The target is an HPt domain-containing protein.

Target sequence: MLRHYNLEKVREIAGGDEDFVGIIVATFLQEIPPDLESMQSAIENNNHKMAYQFAHKMKPNLDMFGIDLLDQIKAMERWSDSNKPTSAIQSKLDDITSTLGTVITELQEDF

Starting binder sequence: NNPPDFLSDKYGKDTAKEAFKNFVKRNKELFKEYEKEYGPVEEILFKSLDDKEKKVSIFMKYVVFVAENQ

Predicted starting complex, target first:
């Protein structure tokens, strides 16, 4: 079954400890949803600084879980360092929201 | 009764603590420099911090630190 995440990096870090893999997954599921919500709120309020902070905070976690959002997160960071309106980043935000929602559901099913 | 520790919710407190100790041991050279400046990571995470949200954030920072530094 196709998944929008993979655990190759997580398992390498865990060094064969599958209990530790599960703990890392549980930590992701506790940390990422609030960060995504905070980034969405920051964007809705035209708060470029806070949007950058949460996008940047999530980035290494998304990379570690093999989630194909690196380009979208980098675009979010570049938008946050600009004066462009929120309309300029809406499709990237939609991609992030949709993909992370899918990954969160898949991880809850699998763990 | 204390609220469940996030690291022990699914796996039990002793299992989560032992798994983290083994993680630190596998990466002992990397953590040697960190712990010289900031103190023992296990003591910080499991004994000094009461805030569950801070524990989640700090735990993930240690995992990311290893991923970025090998």
């Amino acid at each position: 079954m196709l998944r929008h995440y993979n655990l190759e990096k997580v398992r390498e870090i865990a060094g064969g400890d599958e209990d530790f893999v599960g703990i890392i997954v549980a930590t992701f599921l506790q940390e990422i949803p609030p960060d995504l919500e905070s980034m969405q709120s920051a964007i809705e309020n035209n708060n470029h600084k806070m949007a950058y902070q949460f996008a940047h905070k999530m980035k290494p976690n998304l990379d570690m879980f093999g989630i194909d959002l690196l380009d979208q997160i980098k675009a979010m960071e570049r938008w946050s360092d600009s004066n462009k309106p929120t309309s300029a980043i809406q499709s990237k935000l939609d991609d992030i929201t949709s993909t992370l929602g899918t990954v969160i559901t898949e991880l809850q099913e699998d763990f | 009764n204390n609220p469940p520790d996030f690291l022990s919710d699914k796996y039990g407190k002793d299992t989560a603590k032992e798994a983290f100790k083994n993680f630190v041991k596998r990466n002992k050279e990397l953590f040697k420099e960190y712990e010289k400046e900031y103190g023992p990571v296990e003591e910080i995470l499991f004994k000094s911090l009461d805030d569950k949200e801070k524990k989640v954030s700090i735990f993930m920072k240690y995992v990311v630190f290893v991923a970025e530094n090998q």

All structures and all effects on binding described here are computed, not measured.

## Variant 1

What happens when the binder takes F6S/Y11N, in helix 1 and the following loop?

Result: Binding is predicted to weaken greatly. Originally, F6 grazes target T27 and Q30, and Y11 rests on target G22 and I23. Both rings give way to small polar groups, but without a reliable model of the complex, neither swap can be singled out.

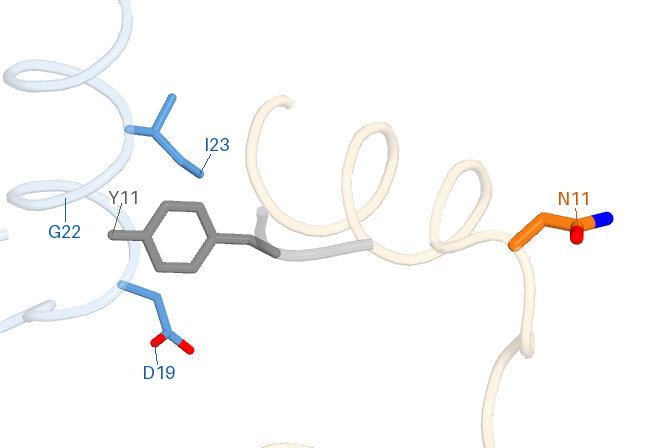
Y11N overlaid on the earlier pose near target D19, G22 and I23, with the old side chain gray, the new one orange and target residues blue. In every panel, a dashed line is a polar contact in that particular model; the description keeps to bonds found in a majority of the models.

## Variant 2

How does A19L/M60H, in helices 2 and 4, compare with the incumbent, still the starting design?

Result: It is much less likely to bind, by the model, and its placement is uncertain. A19 lies against target F20, and M60 against target T27, F28 and M64. Leucine may crowd the first site, while polar histidine may suit the second poorly.

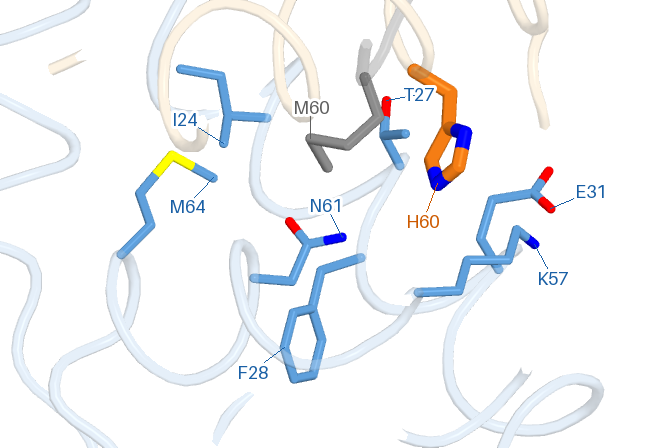
M60H among target T27, F28, N61 and M64.

## Variant 3

What does F23R/M60Q do in the same two helices?

Result: The pair is predicted to be strongly deleterious. The incumbent's F23 covers target I13 and F20, and M60 also meets largely nonpolar surface. No dependable complex emerges, plausibly because charged or polar groups are costly to bury there.

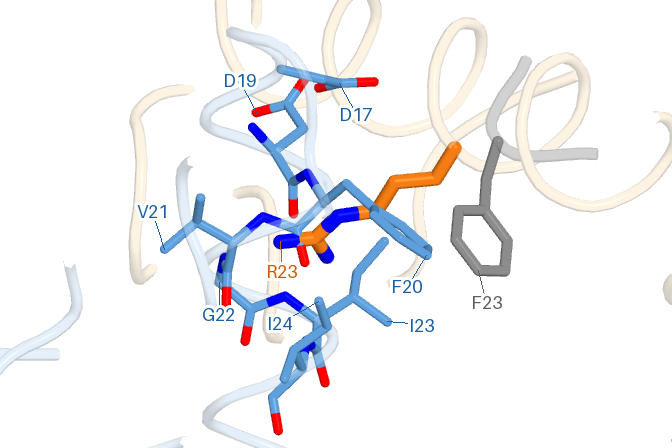
F23R overlaid on the earlier pose near target D17, F20 and I24.

## Variant 4

How does the binder fare with Y11F/R26W?

Result: Predicted binding weakens sharply, leaving no trustworthy pose. R26, in helix 2, hydrogen-bonds to the backbone of target I13 and A14 and lies against A14 and G15. Tryptophan probably cannot reproduce those bonds, though Y11 loses its hydroxyl at the same time.

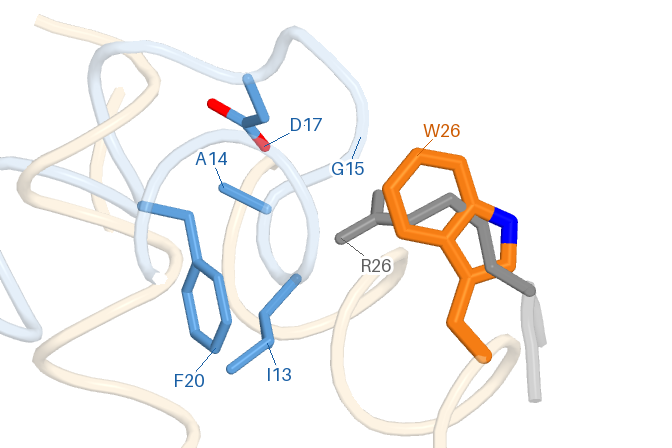
R26W overlaid on the earlier pose beside target I13, A14 and G15.

## Variant 5

What follows from A19L/F59N?

Result: The model makes binding far less likely and cannot settle on a placement. F59, in helix 4, spans target F20, I23, I24 and T27. Asparagine seems a poor match for this greasy patch, and the larger residue at binder position 19 may add to the cost.

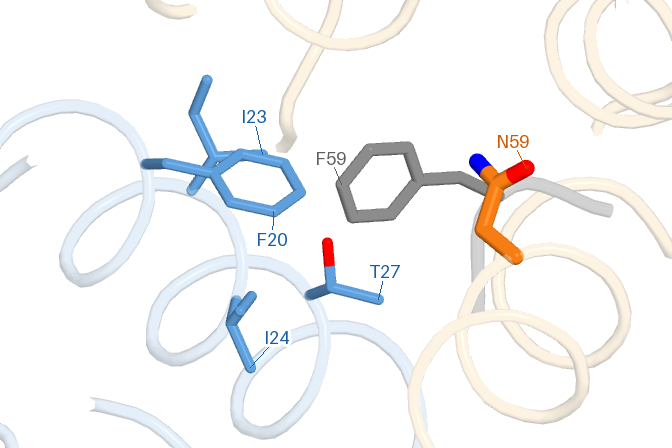
F59N facing target F20, I23, I24 and T27.

## Variant 6

Does F6L/R26Y change the outlook?

Result: It is predicted to be highly deleterious, so the start remains the incumbent. Leucine keeps position 6 hydrophobic, whereas tyrosine removes the arginine that bonds to the target backbone. That loss is a plausible cause, but the new contacts cannot be read reliably.

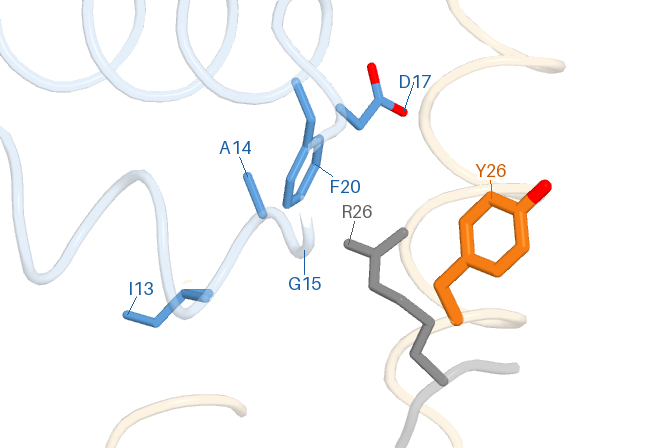
R26Y overlaid on the earlier pose near target I13, A14 and G15.

## Variant 7

What is the effect of N22R/A67Y, in helices 2 and 4?

Result: The pair is predicted to strengthen binding greatly, and this variant becomes the incumbent. N22 has no steady partner, but positively charged R22 forms a salt bridge with target D17. Where A67 reaches only target I13, Y67 lies against K9, I13, D63 and M64 and hydrogen-bonds to K9 and D63. A ring with a polar tip seems well suited to that mixed surface, although the two swaps' shares are unknown.

Elsewhere, M60 gains target N61 and V63 gains target F20, while R26 loses its bond to target I13.

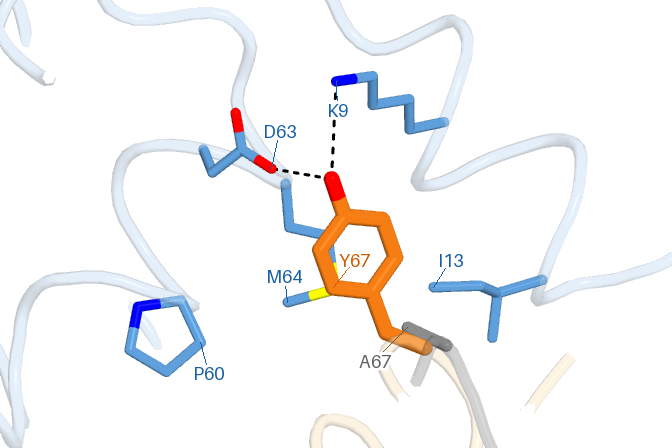
A67Y among target K9, I13, D63 and M64.

## Variant 8

With R22 and Y67 carried forward, how does P3Q/V63F fare?

Result: A large drop in binding is predicted. Q3, near the N terminus, only brushes target L29 and Q30. In helix 4, F63 keeps valine's contacts with target I13, F20, I24 and M64 and adds V10, but binder F59 loses target T27. The bigger ring may disturb an already snug fit.

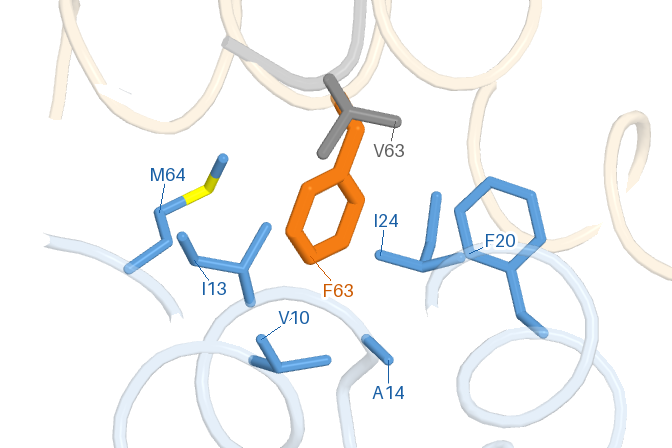
V63F surrounded by target V10, I13, F20, I24 and M64.

## Variant 9

What comes of E53A/F59L, both in helix 4?

Result: The swaps are predicted to be neutral and are not kept. Position 53 skims target E31 either way. L59 holds target F20 but gives up I23, I24 and T27, and binder V63 loses target I13. The contacts do not explain why this costs so little, though leucine does preserve hydrophobic character.

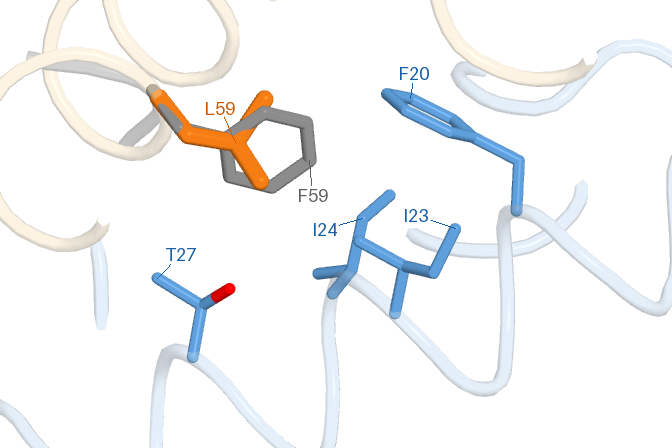
F59L opposite target F20, I23, I24 and T27.

## Variant 10

How does F6H/V64W measure up?

Result: By the model, it is less likely to bind. In this incumbent F6 rests on target I23, whereas H6 finds no stable partner. W64, in helix 4, meets only target P60, as valine does, and binder M60 loses target F28 and N61. Lost packing at either site could be responsible.

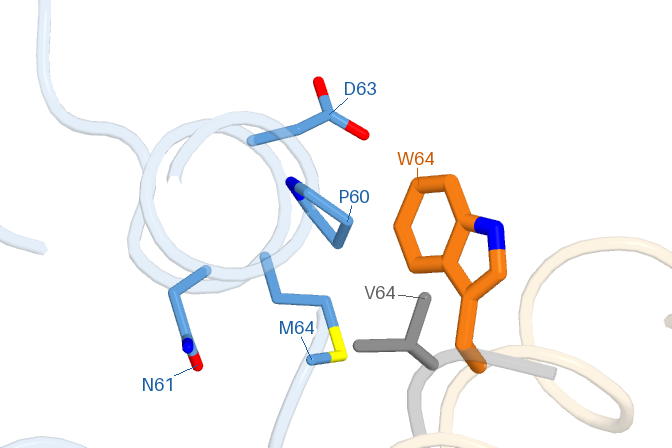
V64W near target P60, N61, D63 and M64.

## Variant 11

What if helix 2 carries F23Q/R26V?

Result: This is predicted to weaken binding severely, with no convincing pose. Glutamine removes the ring covering target I13 and F20, and valine's side chain cannot hydrogen-bond to the backbone of target A14. Both losses may matter.

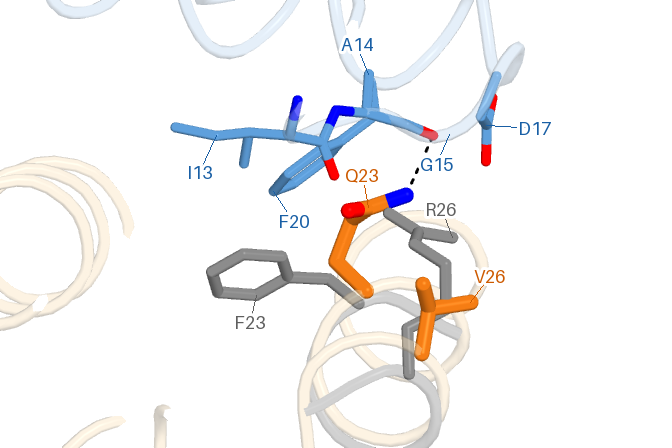
F23Q/R26V beside target I13, A14, G15 and F20.

## Variant 12

Where does A19K/V63M stand against the incumbent?

Result: It is far less likely to bind, according to the model, and its geometry is uncertain. A19 and V63 both touch target F20, with V63 also against target I13, I24 and M64. Longer side chains, one of them charged, may not fit this hydrophobic surface.

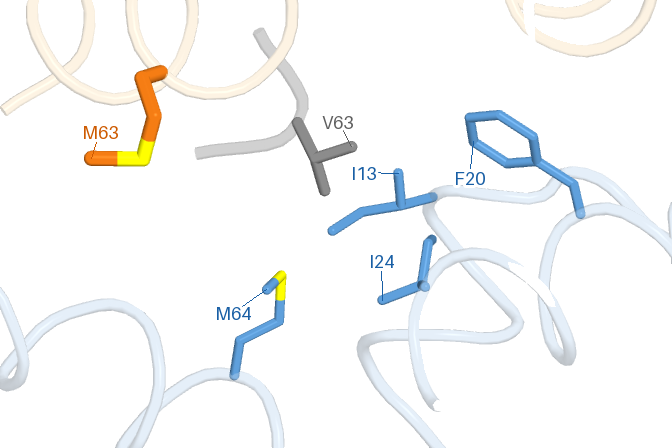
V63M overlaid on the earlier pose among target I13, F20, I24 and M64.

## Variant 13

What does K52M/E68Q do, in a loop and helix 4?

Result: Predicted binding is essentially unchanged, and the incumbent stays. M52 drops lysine's faint contact with target Q30, while position 68 just reaches target P60 either way. Both charges appear peripheral.

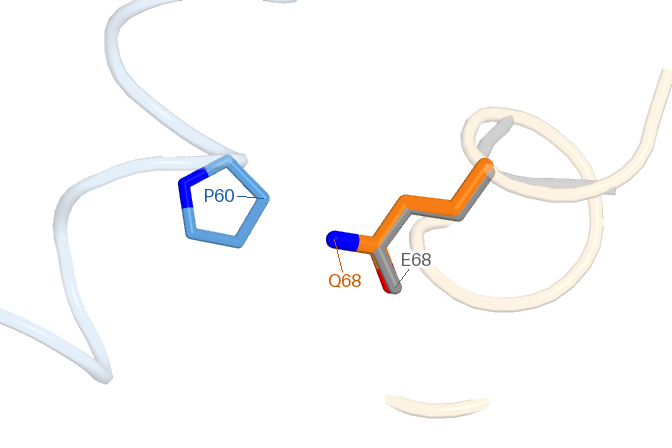
E68Q next to target P60.

## Variant 14

How does the design respond to F6Y/E53D?

Result: The pair is predicted to be neutral and is left behind. Y6 trades target I23 for A26 and Q30, with a backbone hydrogen bond to Q30, while D53 has no lasting contact. Binder S57 gains target E31, V56 loses target Q30 and E31, and M60 exchanges target N61 for I24. Gains and losses may cancel.

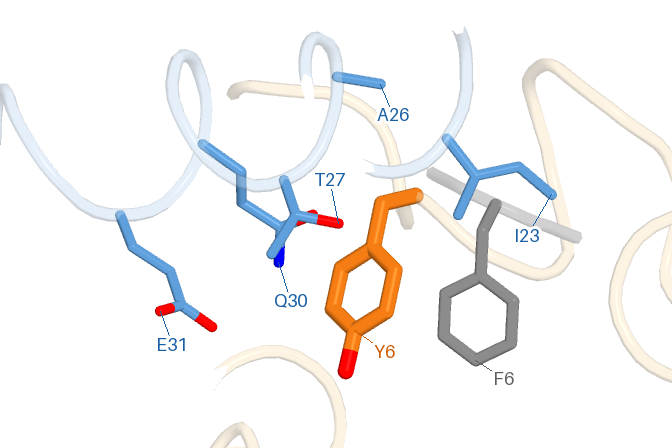
F6Y near target I23, A26 and Q30.

## Variant 15

What happens with K10S/Y11E, where helix 1 ends?

Result: The model finds binding about as likely as before, and the incumbent is retained. K10's hydrogen bond to the backbone of target F111 disappears, as does Y11's packing against target G22 and I23. These contacts seem dispensable here, perhaps partly because binder A16 settles onto target I23.

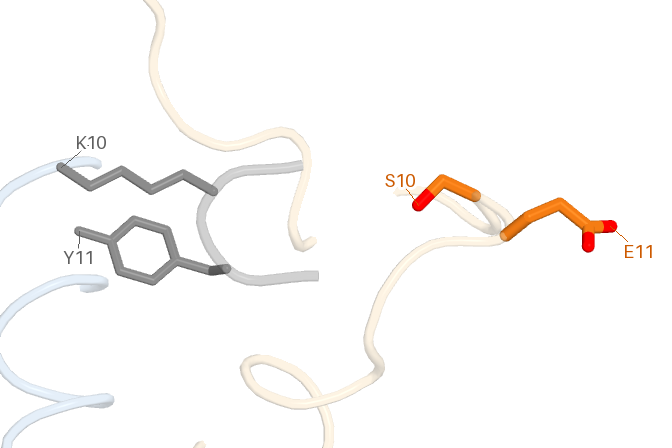
K10S/Y11E with the old binder overlaid on the new pose, and no target residue near enough to draw.

## Variant 16

What is the outcome of F6I/A16I, in helices 1 and 2?

Result: It is predicted to be strongly beneficial, and both swaps enter the incumbent. I6 leaves target I23 to lie against A26, L29 and Q30, with a backbone hydrogen bond to Q30. Binder L7 takes over target I23 and forms its own backbone bond to Q30, while binder R26 regains its bond to target I13.

I16, like alanine, only grazes target I23. The contacts thus suggest a better-seated helix 1, but neither swap is tested alone.

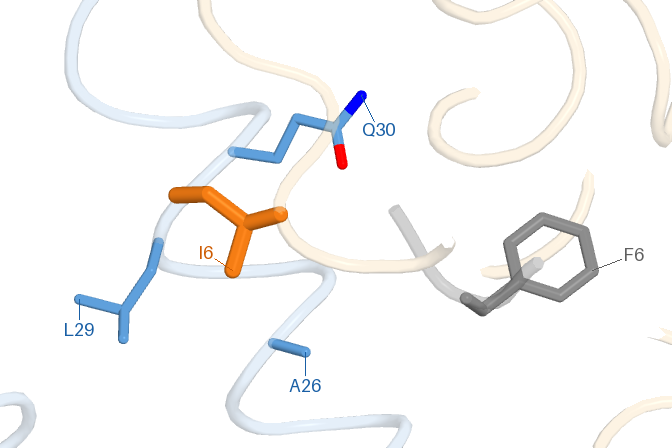
F6I beside target A26, L29 and Q30, with the old binder overlaid on the new pose.

## Variant 17

How does S57K/Y67W, within helix 4, compare?

Result: Binding is predicted to be much weaker. Position 57 still makes only glancing contact with target E31. W67 keeps tyrosine's packing partners and the hydrogen bond to target D63, but loses the bond to target K9. M60 also loses target F28, and V63 target I13, so the bulkier ring may unseat the helix.

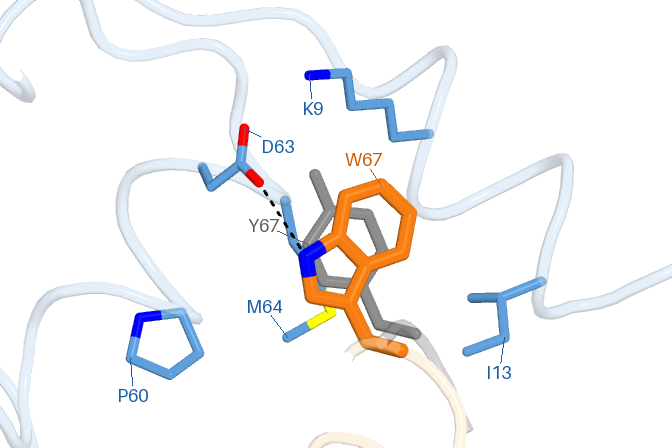
Y67W among target K9, I13, D63 and M64.

## Variant 18

What does P3I/A19I bring?

Result: The pair is predicted to be markedly deleterious. I3 gains target Q30, I19 extends from target F20 to D19 and I23, and R22 adds a salt bridge with target D19. However, L7 loses its bond to target Q30, Y11 leaves target G22, and T15 leaves target D19. Bulk at binder position 19 may displace its neighbors despite the added contacts.

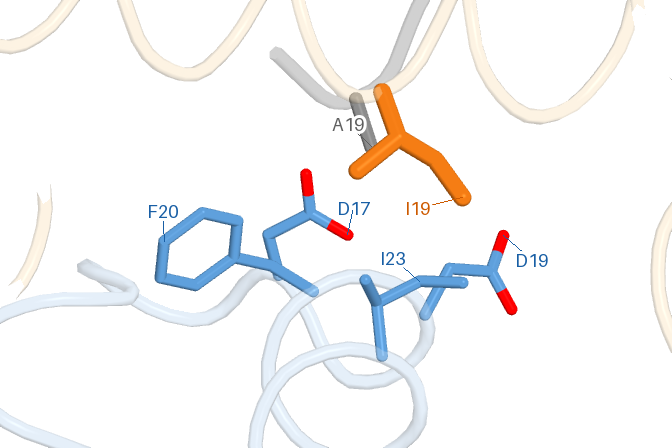
A19I near target D17, D19, F20 and I23.

## What the predictions favor

The best design overall is variant 16, which carries F6I/A16I/N22R/A67Y and is predicted to bind far more strongly than the start.

Final sequence: NNPPDILSDKYGKDTIKEAFKRFVKRNKELFKEYEKEYGPVEEILFKSLDDKEKKVSIFMKYVVFVYENQ

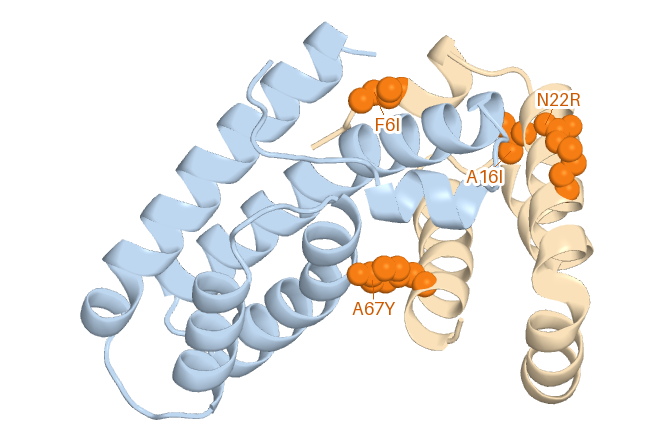
The final complex, with the target pale blue, the binder pale orange and side chains that differ from the start as orange spheres.

The predictions favor hydrophobic cover for target I13, F20, I24, F28 and M64, supplied by binder F23, F59, M60 and V63, with leucine tolerated at 59 and a small alanine at 19. Around this core they favor R22 for target D17, R26 for the backbone of target I13 and A14, and Y67 for target K9 and D63. In helix 1, they favor isoleucine at 6, against target A26, L29 and Q30, paired with isoleucine at 16. Binder positions 10, 11, 52, 53 and 68 accept some change.

Because the swaps come in pairs, single-position lessons remain inferences. The predictions argue against polar replacements at binder positions 23, 59 and 60, added bulk at 19, 63 and 64, tryptophan at 67, and giving up the arginine at 26.